Antibody Fv design against an archaeal Trm112 family protein

Target, a Trm112 family protein from Archaea: MREGFRIKRKLMDILACPIDKYYPLELHVFEEKEEIVEGLIVCPKCLRWYPIRDEIPEMLPDELREEKDDLPFLEKWKDRIPKKILLEGKPFNLRKKAET

Starting Fv: VH: EVQLVQSGGGLVKPGGSLRLSCAASGIIIRFYYMSWVRQAPGKGLEWVSVIFTDGSTKYADSVKGRFTISRDNSKNTLYLQMNSLRAEDTAVYYCARSPVFFPNLILFDYWGQGTLVTVSS VL: DIQMTQSPSSLSASVGDRVTITCRASQSVSYALNWYQQKPGKAPKLLIYAAKFLYSGVPSRFSGSGSETEFTLTISSLHPDDFATYYCQQGTDNYPLTFGQGTKVEIK

Predicted structure:
Amino acid sequence: MREGFRIKRKLMDILACPIDKYYPLELHVFEEKEEIVEGLIVCPKCLRWYPIRDEIPEMLPDELREEKDDLPFLEKWKDRIPKKILLEGKPFNLRKKAET
Amino acid sequence: EVQLVQSGGGLVKPGGSLRLSCAASGIIIRFYYMSWVRQAPGKGLEWVSVIFTDGSTKYADSVKGRFTISRDNSKNTLYLQMNSLRAEDTAVYYCARSPVFFPNLILFDYWGQGTLVTVSS
Amino acid sequence: DIQMTQSPSSLSASVGDRVTITCRASQSVSYALNWYQQKPGKAPKLLIYAAKFLYSGVPSRFSGSGSETEFTLTISSLHPDDFATYYCQQGTDNYPLTFGQGTKVEIK
């Protein structure tokens, strides 16, 4: 496990954007069992988004983000992700695909 | 997998110097706060120093002016230069990582294996 | 500086016992209190962060509570693997970062 922190709704009270330190962040839950399994954490200031995959939030700086992992995540959950993030999200988004 | 692999300890006489190293893999240390934490034999944990993401640093009063924390981002390695060593500096020294996405909360989620420094005549 | 005082300094308990360790801060640290487990010859391991959140991979028998100046770590049913020394640590941005003196838990 990369960060070793599972996201609870109450944890959002203390979670900030690792890039610009903006608080509070927005949480979008896509799949939940006992824990949040899949979801999205959004910084409303810079529009960076951070996936929750298999219960683990991946709050990485842009240099460690991989387009090959990020774009499929956006595609899988596009009906649940805010349009602003799909079009303007950072570091990667679906603007080119949405325009075609 | 995250690993913090330490080296550079040993026996040194009072007034001597040592440089400790903490080589990281599985993370890029420039994106995190990195600290040194020490533990004298049979004693508790004592925070020693931190280097922040912007390169600024802080030190415990007991080591200020004698110890220098630094990092080499190209080698992904954290250092502690220890000068003017004293007997009370004898301890196991740990490097440790702190995530930066908790405002007003500093914690240590990954630790190196520890390096013994013995300061004795 | 923020002083952290743990109690008890040591305890002996049997497998299956409920164990409670307390940590008091000399001034408010809000939620910024972490708990670590350390076994002899090993680095500390994070157990609880922000007073009450369980770190990934930590057994659910561990729990934390408290805020401001008084905090507890509870082991609901002690296991042989829980023989260790436990440390609290205040993690405010008010340096120096400080640890409690530790609580040694011995298994009978």
């Amino acid at each position: 496990m990369r960060e070793g922190f599972r996201i609870k709704r109450k944890l959002m009270d203390i979670l900030a954007c690792p890039i610009d330190k903006y608080y509070p962040l927005e949480l979008h839950v896509f799949e939940e069992k006992e824990e949040i399994v899949e979801g999205l954490i959004v910084c409303p200031k810079c529009l960076r988004w951070y996936p929750i995959r298999d219960e683990i939030p991946e709050m990485l700086p842009d240099e460690l983000r991989e387009e090959k992992d990020d774009l499929p995540f956006l595609e899988k959950w596009k009906d649940r992700i805010p349009k602003k993030i799909l079009l303007e999200g950072k570091p990667f988004n679906l603007r080119k695909k949405a325009e075609t | 997998e995250v690993q913090l692999v330490q080296s550079g300890g040993g026996l040194v006489k009072p007034g001597g110097s040592l440089r400790l190293s903490c080589a990281a893999s599985g993370i890029i240390i420039r994106f995190y706060y990195m600290s040194w934490v020490r533990q004298a034999p049979g004693k508790g944990l004592e925070w020693v120093s931190v280097i922040f993401t912007d390169g600024s640093t802080k030190y415990a009063d007991s080591v200020k002016g004698r110890f220098t924390i630094s990092r080499d981002n190209s080698k992904n390695t954290l250092y502690l230069q220890m000068n003017s060593l004293r007997a009370e500096d004898t301890a196991v020294y740990y490097c440790a990582r702190s995530p930066v996405f908790f405002p007003n909360l500093i914690l240590f989620d990954y630790w190196g294996q520890g390096t013994l420094v013995t300061v004795s005549s | 500086d923020i002083q952290m005082t743990q109690s008890p300094s040591s305890l002996s308990a049997s497998v299956g016992d409920r164990v409670t360790i307390t940590c008091r801060a000399s001034q408010s640290v809000s939620y910024a209190l972490n708990w670590y487990q350390q076994k002899p010859g090993k680095a500390p391991k994070l157990l609880i962060y922000a007073a009450k959140f369980l770190y990934s991979g930590v057994p659910s028998r561990f729990s934390g509570s408290g805020s401001e100046t008084e905090f507890t770590l509870t082991i609901s049913s002690l296991h042989p693997d829980d023989f260790a020394t436990y440390y609290c640590q205040q993690g405010t941005d008010n340096y120096p970062l400080t640890f409690g003196q530790g609580t040694k838990v011995e298994i009978k």

The site combines helical residues (K10, L11, D13, I14, E63, L64) with loops (R2 to R6, L15, A16, P18, K21, Y23, M59 to P61). In the starting model, CDR-H3 lies across a nonpolar patch around F5, L11, I14 and L15, CDR-L2 meets G4, F5, K10 and L11, and CDR-H1 reaches P61, E63 and L64. Antibody residues are marked VH or VL and numbered sequentially along each chain; unmarked residues belong to the target.

All structures and changes in binding described here are computed, and none is measured in the lab. Each variant is built on and compared with the template, the best design up to that point.

1. VH F102Y + VH Y110S + VL Y31W. VH F102 sits among F5, L11, I14 and L15, VH Y110 grazes E3, and VL Y31 rests against I14. The variant underperforms badly in silico and is dropped. The model finds no reliable placement for the antibody, so there are no new contacts to read. A hydroxyl added in nonpolar surroundings could be costly, but the substitutions cannot be separated.

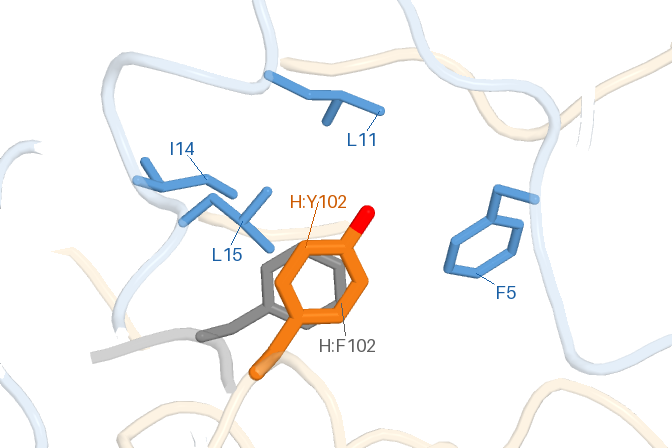
VH F102Y beside F5, L11, I14 and L15, with the old side chain in gray, the new one in orange and target residues in blue. Only one of the repeated predictions is pictured each time, with dashes for its possible hydrogen bonds; the text follows the consensus of the predictions, so the two can differ.

2. VH R30Y + VH Y33M + VL Y49G. VH R30 and VH Y33 only brush E63 and K21, respectively, while the framework residue VL Y49 lies against F5 and L11. The prediction is essentially unchanged, and the template stays. Neither new VH residue holds a contact, and the glycine hardly reaches F5. CDR-H3 loses some contact with F5, but VL L54 gains a backbone hydrogen bond with R6, VH Y110 bonds to E3 and VL F53 reaches I14. These gains may offset the missing ring.

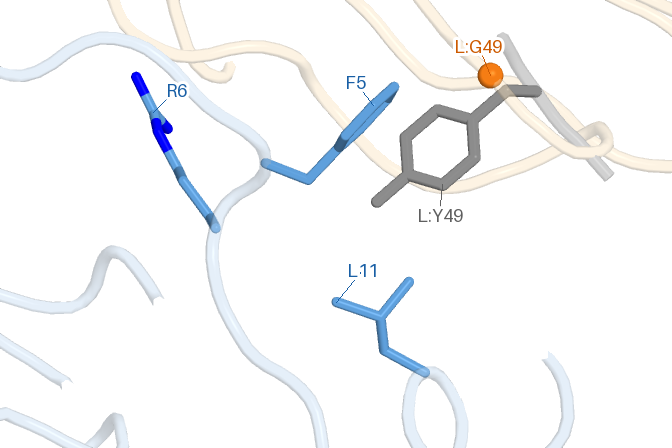
VL Y49G with F5, R6 and L11.

3. VL Y55D. This CDR-L2 tyrosine covers G4 and F5. The variant comes out behind in the prediction and is discarded. Aspartate makes no lasting contact, VH L107 and VH D109 leave F5, and the backbone bond from VL S56 to G4 disappears, although VH Y32 gains a bond to E3. A short, charged side chain probably cannot support the nonpolar cluster around F5.

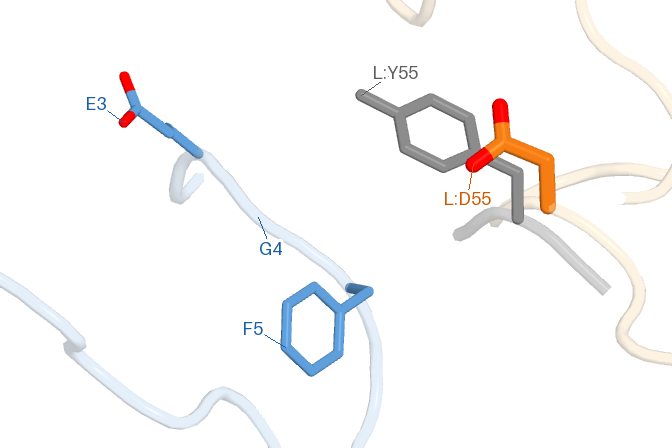
VL Y55D with E3, G4 and F5.

4. VL S56F. The serine touches G4 and forms a backbone-to-backbone hydrogen bond with it. Predicted affinity holds level, so serine stays. Phenylalanine keeps both interactions and also reaches the target's I56. The bond uses only main-chain atoms, which may be why so different a side chain is tolerated.

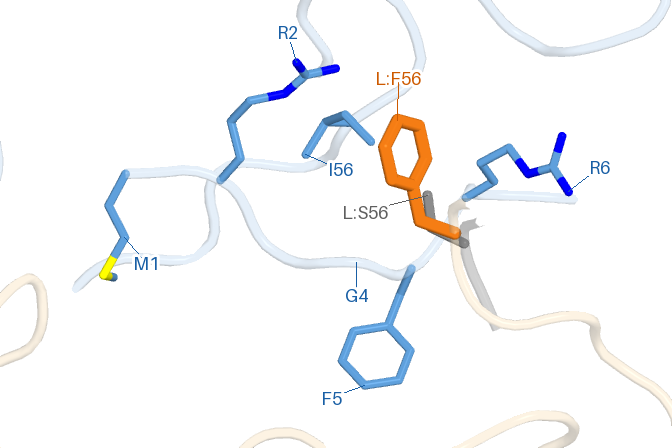
VL S56F with G4, F5, R6 and the target's I56.

5. VH F101I. In CDR-H3, this phenylalanine contacts F5, L15, P18 and M59, and its backbone bonds to that of A16. The variant outperforms the template in silico and replaces it. Isoleucine gives up F5 and keeps the rest. A compact, branched side chain may fit better among L15, P18 and M59, though no new contact explains the gain.

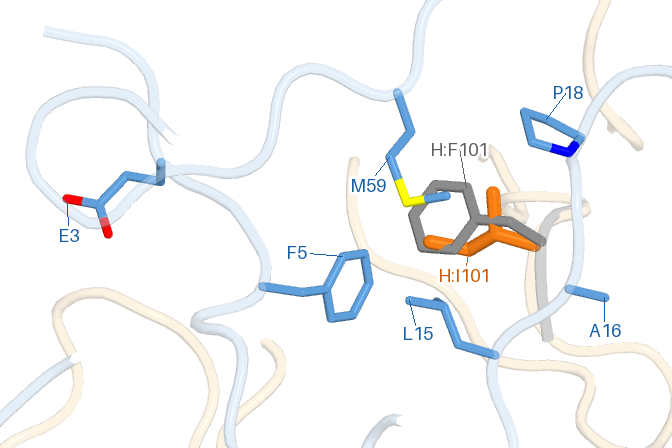
VH F101I with F5, L15, A16, P18 and M59.

6. VL Y49D. The tyrosine lies against F5 and L11. This substitution is expected to reduce affinity sharply and is not kept. No dependable complex is predicted. Since glycine was tolerated here in variant 2, albeit with other changes, the likely problem is a carboxylate beside hydrophobic residues more than the loss of the ring.

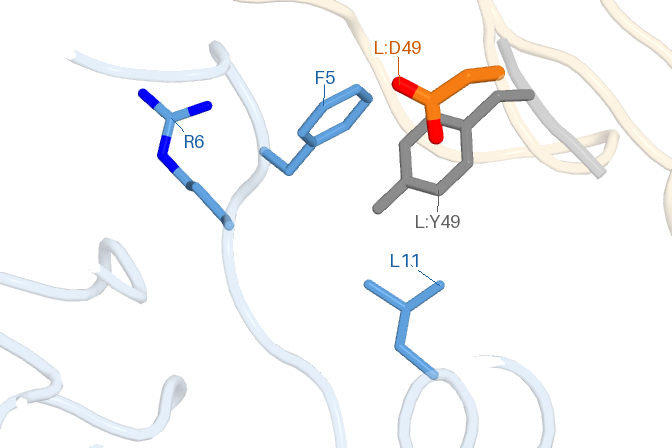
VL Y49D with F5, R6 and L11.

7. VL K52D. This CDR-L2 lysine sits at the edge of contact with K10, which carries the same charge. The variant comes out far ahead in the prediction and becomes the template. The aspartate forms a salt bridge with K10. Elsewhere, VH Y110 bonds to E3, and VL S56 touches E3 and bonds to the R2 backbone. Turning repulsion into attraction is the likely source of the gain.

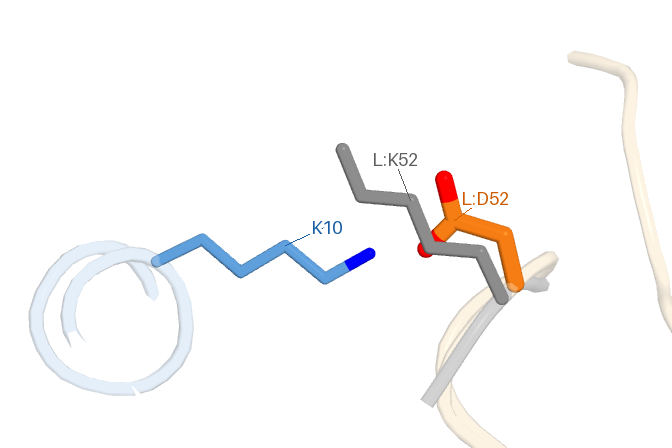
VL K52D with K10.

8. VH P103R + VL Y55L + VL S56D. In the template, VH P103 touches A16, VL Y55 covers G4 and F5, and VL S56 meets E3 and G4 while bonding to the R2 and G4 backbones. The combination is expected to enhance affinity, and all three substitutions carry forward. The arginine bonds to the D13 backbone, lies along I14 and Y23, and makes a main-chain bond with I14, which proline cannot donate. Leucine still covers G4 and F5, and aspartate keeps the G4 bond while pairing with R6. VH F102 loses L11, and VH Y110 loses its bond to E3. The new polar contacts plausibly outweigh these losses, but no single substitution can take the credit.

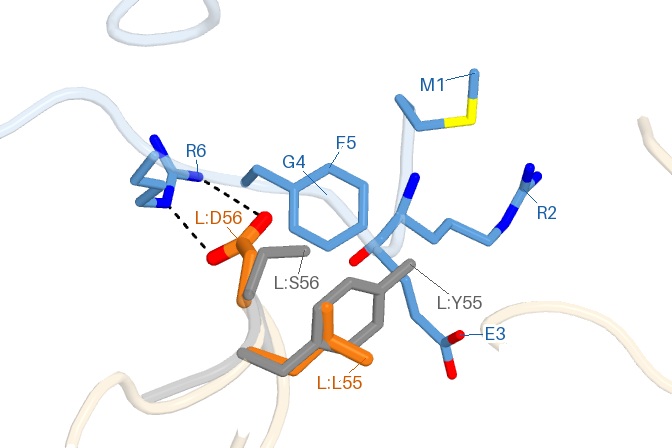
VL S56D and VL Y55L with R2, E3, G4, F5 and R6.

9. VH F31Q + VL Y31M + VL D56W. VH F31 spans P61, E63 and L64, VL Y31 rests on I14, and VL D56 engages G4 and R6. The prediction puts this variant far behind, and it is set aside. Glutamine retains only P61, and methionine has no stable contact. Tryptophan lies against M1, R2 and R6 without the G4 bond or the salt bridge, and VL L55 also leaves G4. Losses at several edges of the site probably add up.

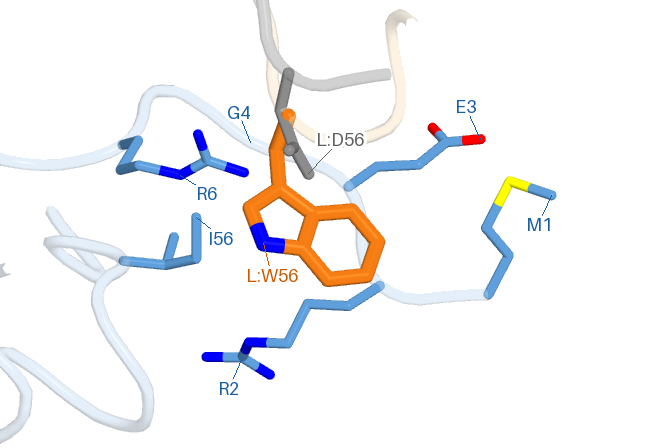
VL D56W with M1, R2, G4 and R6.

10. VH D109Y. This CDR-H3 aspartate touches F5. The variant performs on a par with the template in silico and is not adopted. Tyrosine keeps F5, reaches E3 and bonds to the G4 backbone. Why the added contacts bring no benefit is unclear.

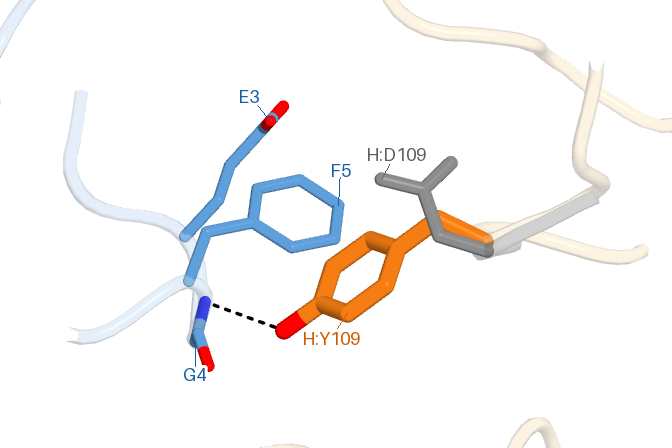
VH D109Y with E3, G4 and F5.

11. VL F53D. The CDR-L2 ring lies over K10 and L11. The variant underperforms in silico, so phenylalanine remains. Aspartate forms a salt bridge with K8 but leaves both former partners. That ion pair apparently does not repay the loss of nonpolar contact with the helix.

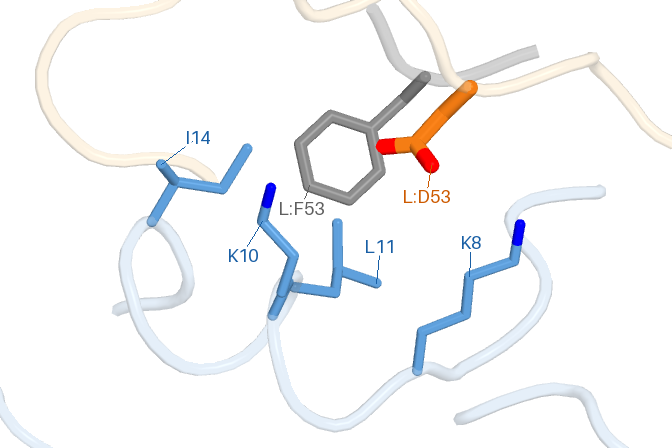
VL F53D with K8, K10, L11 and I14.

12. VH P99G + VH R103S + VL D56G. VH P99 touches F5, VH R103 engages D13, I14 and Y23, and VL D56 holds G4 and R6. A large reduction in affinity is expected, and the template is retained. The model cannot settle on a binding position. Shorter side chains offer less surface, and the glycines may loosen both loops, but the individual effects are unknown.

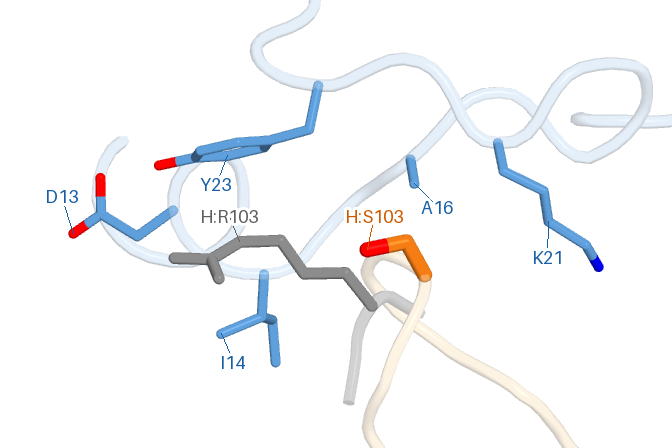
VH R103S, with the variant laid onto the template's pose, near D13, I14, A16, K21 and Y23.

13. VL L55F. The leucine covers G4 and F5. The prediction shows no real difference, and leucine is kept. Phenylalanine contacts the same residues. Taken with tyrosine and aspartate earlier, this suggests that the position needs nonpolar bulk, either aliphatic or aromatic.

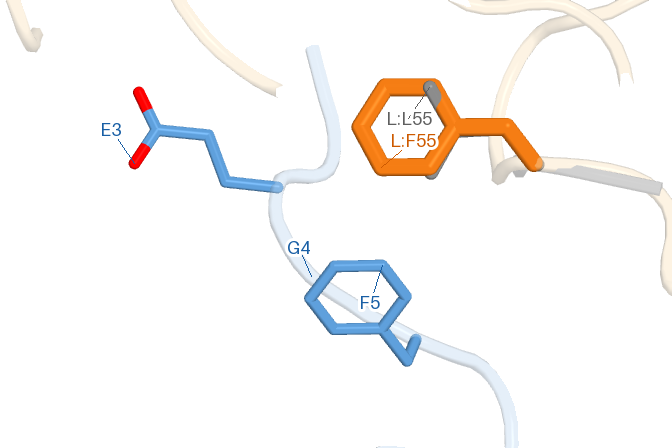
VL L55F with E3, G4 and F5.

14. VH F102N + VH Y110R + VL F53L. VH F102 contacts F5, I14 and L15, VH Y110 has no persistent partner, and VL F53 covers K10 and L11. The variant comes out far behind in the prediction and is dropped. Asparagine leaves F5 and L15, touching A16 and bonding to the I14 backbone. Arginine pairs with E3, and leucine keeps K10 and L11. The antibody shifts, pulling CDR-H1 away from P61, E63 and L64. Losing the CDR-H3 ring is a plausible cause, though it is not isolated here.

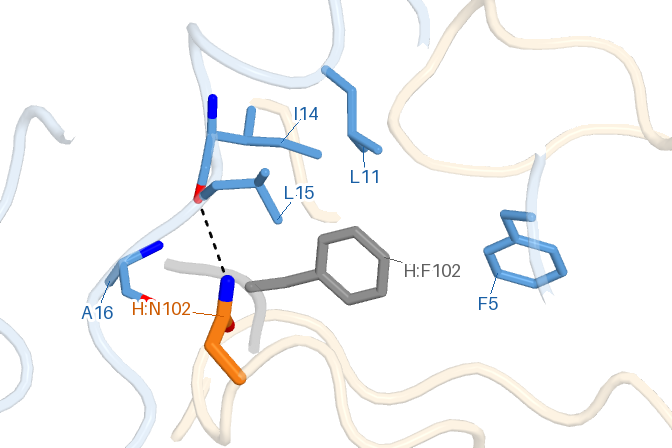
VH F102N with F5, L11, I14, L15 and A16.

15. VH F31R + VH F102M + VH R103W. VH F31 spans P61, E63 and L64, VH F102 meets F5, I14 and L15, and VH R103 engages D13, I14 and Y23. In silico the variant underperforms by a wide margin, and none of it is kept. The antibody again changes position. The new arginine pairs with D69 but lies near the like-charged R53, methionine holds only L15, and tryptophan moves to P18 and K21 without the backbone bonds. The combined loss of grip around I14 and L64 probably accounts for the result.

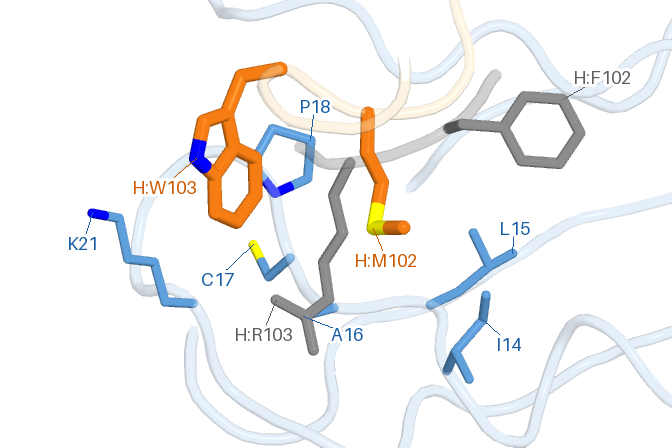
VH R103W and VH F102M, with the template laid onto the new pose, near I14, L15, A16, P18 and K21.

16. VL D56S. This reverts the aspartate that bonds to the G4 backbone and pairs with R6. Expected affinity is about the same, and the template stands. Serine keeps the G4 bond, still touches R6 and bonds to the R2 backbone, while VL L55 loses G4. The salt bridge thus appears dispensable, so the gain in variant 8 more likely comes from VH P103R, VL Y55L or both.

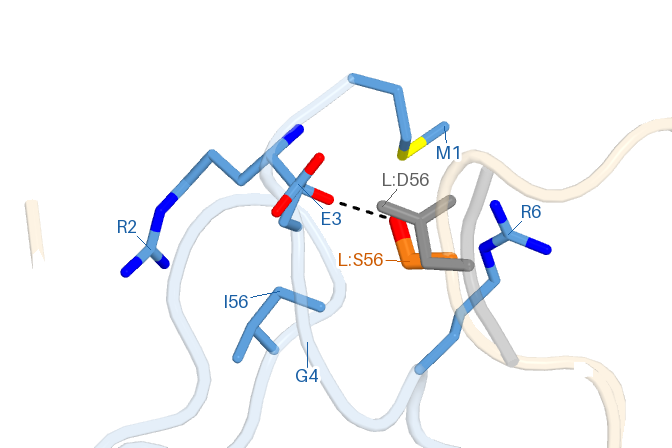
VL D56S with R2, G4 and R6.

17. VH F102V. The ring contacts F5, I14 and L15. This substitution alone is expected to reduce affinity greatly and is not adopted. Valine reaches only I14, and VH D109 also loses F5. New contacts from VH I101 to F5 and from VL F53 to I14 do not compensate. Being hydrophobic is apparently insufficient here: the size and shape of phenylalanine seem to matter, consistent with every other variant that replaces it.

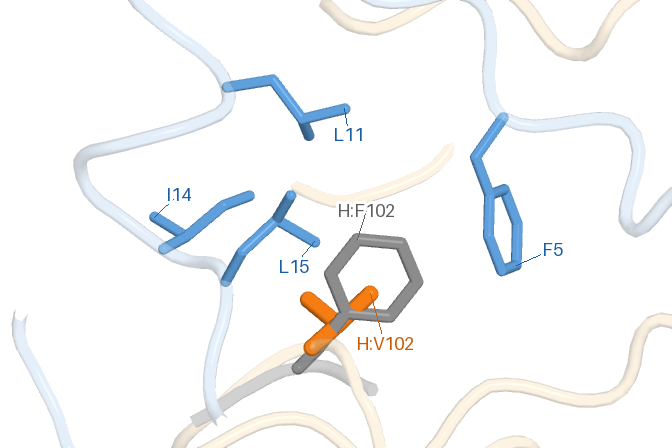
VH F102V with F5, L11, I14 and L15.

The best design overall is variant 8, which carries VH F101I + VH P103R + VL K52D + VL Y55L + VL S56D. It comes out far ahead of the starting Fv in the prediction, and its interface is modelled with confidence.

Final Fv: VH: EVQLVQSGGGLVKPGGSLRLSCAASGIIIRFYYMSWVRQAPGKGLEWVSVIFTDGSTKYADSVKGRFTISRDNSKNTLYLQMNSLRAEDTAVYYCARSPVIFRNLILFDYWGQGTLVTVSS VL: DIQMTQSPSSLSASVGDRVTITCRASQSVSYALNWYQQKPGKAPKLLIYAADFLLDGVPSRFSGSGSETEFTLTISSLHPDDFATYYCQQGTDNYPLTFGQGTKVEIK

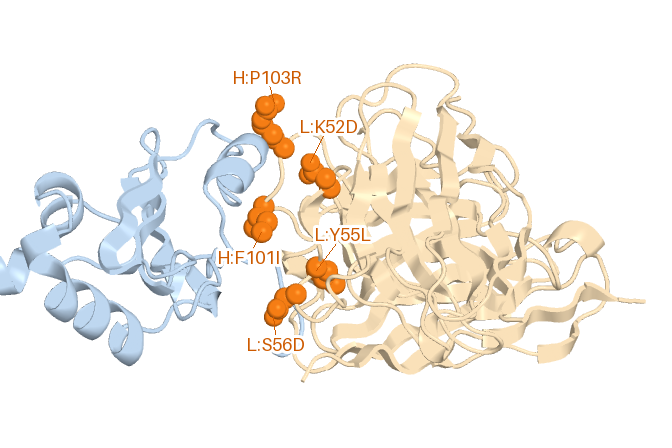
The final complex, with the target in pale blue, the antibody in pale orange and side chains that differ from the start as orange spheres.

The predictions favor a binder that covers the hydrophobic patch of F5, L11, I14 and L15 and complements the charge of K10. In CDR-H3, that means phenylalanine at VH 102 and isoleucine at VH 101, against L15, P18 and M59, with its backbone bonded to A16. In CDR-L2, it means aspartate at VL 52 facing K10, a nonpolar side chain at VL 53 over K10 and L11, and leucine or an aromatic residue at VL 55 over G4 and F5. Arginine at VH 103, bonded to the D13 and I14 backbones, and the rings of VH F31 and VL Y31 are worth retaining, though they change only alongside other substitutions. VL 56 accepts serine, aspartate or phenylalanine, each preserving the backbone bond to G4.

The predictions disfavor shrinking VH F102, leaving a positive charge opposite K10, and placing aspartate at VL 49, VL 53 or VL 55, where the target presents nonpolar surface. Extra contacts from VL 56 or VH 109 bring no computed gain, and a new salt bridge is not expected to pay when it costs hydrophobic contact.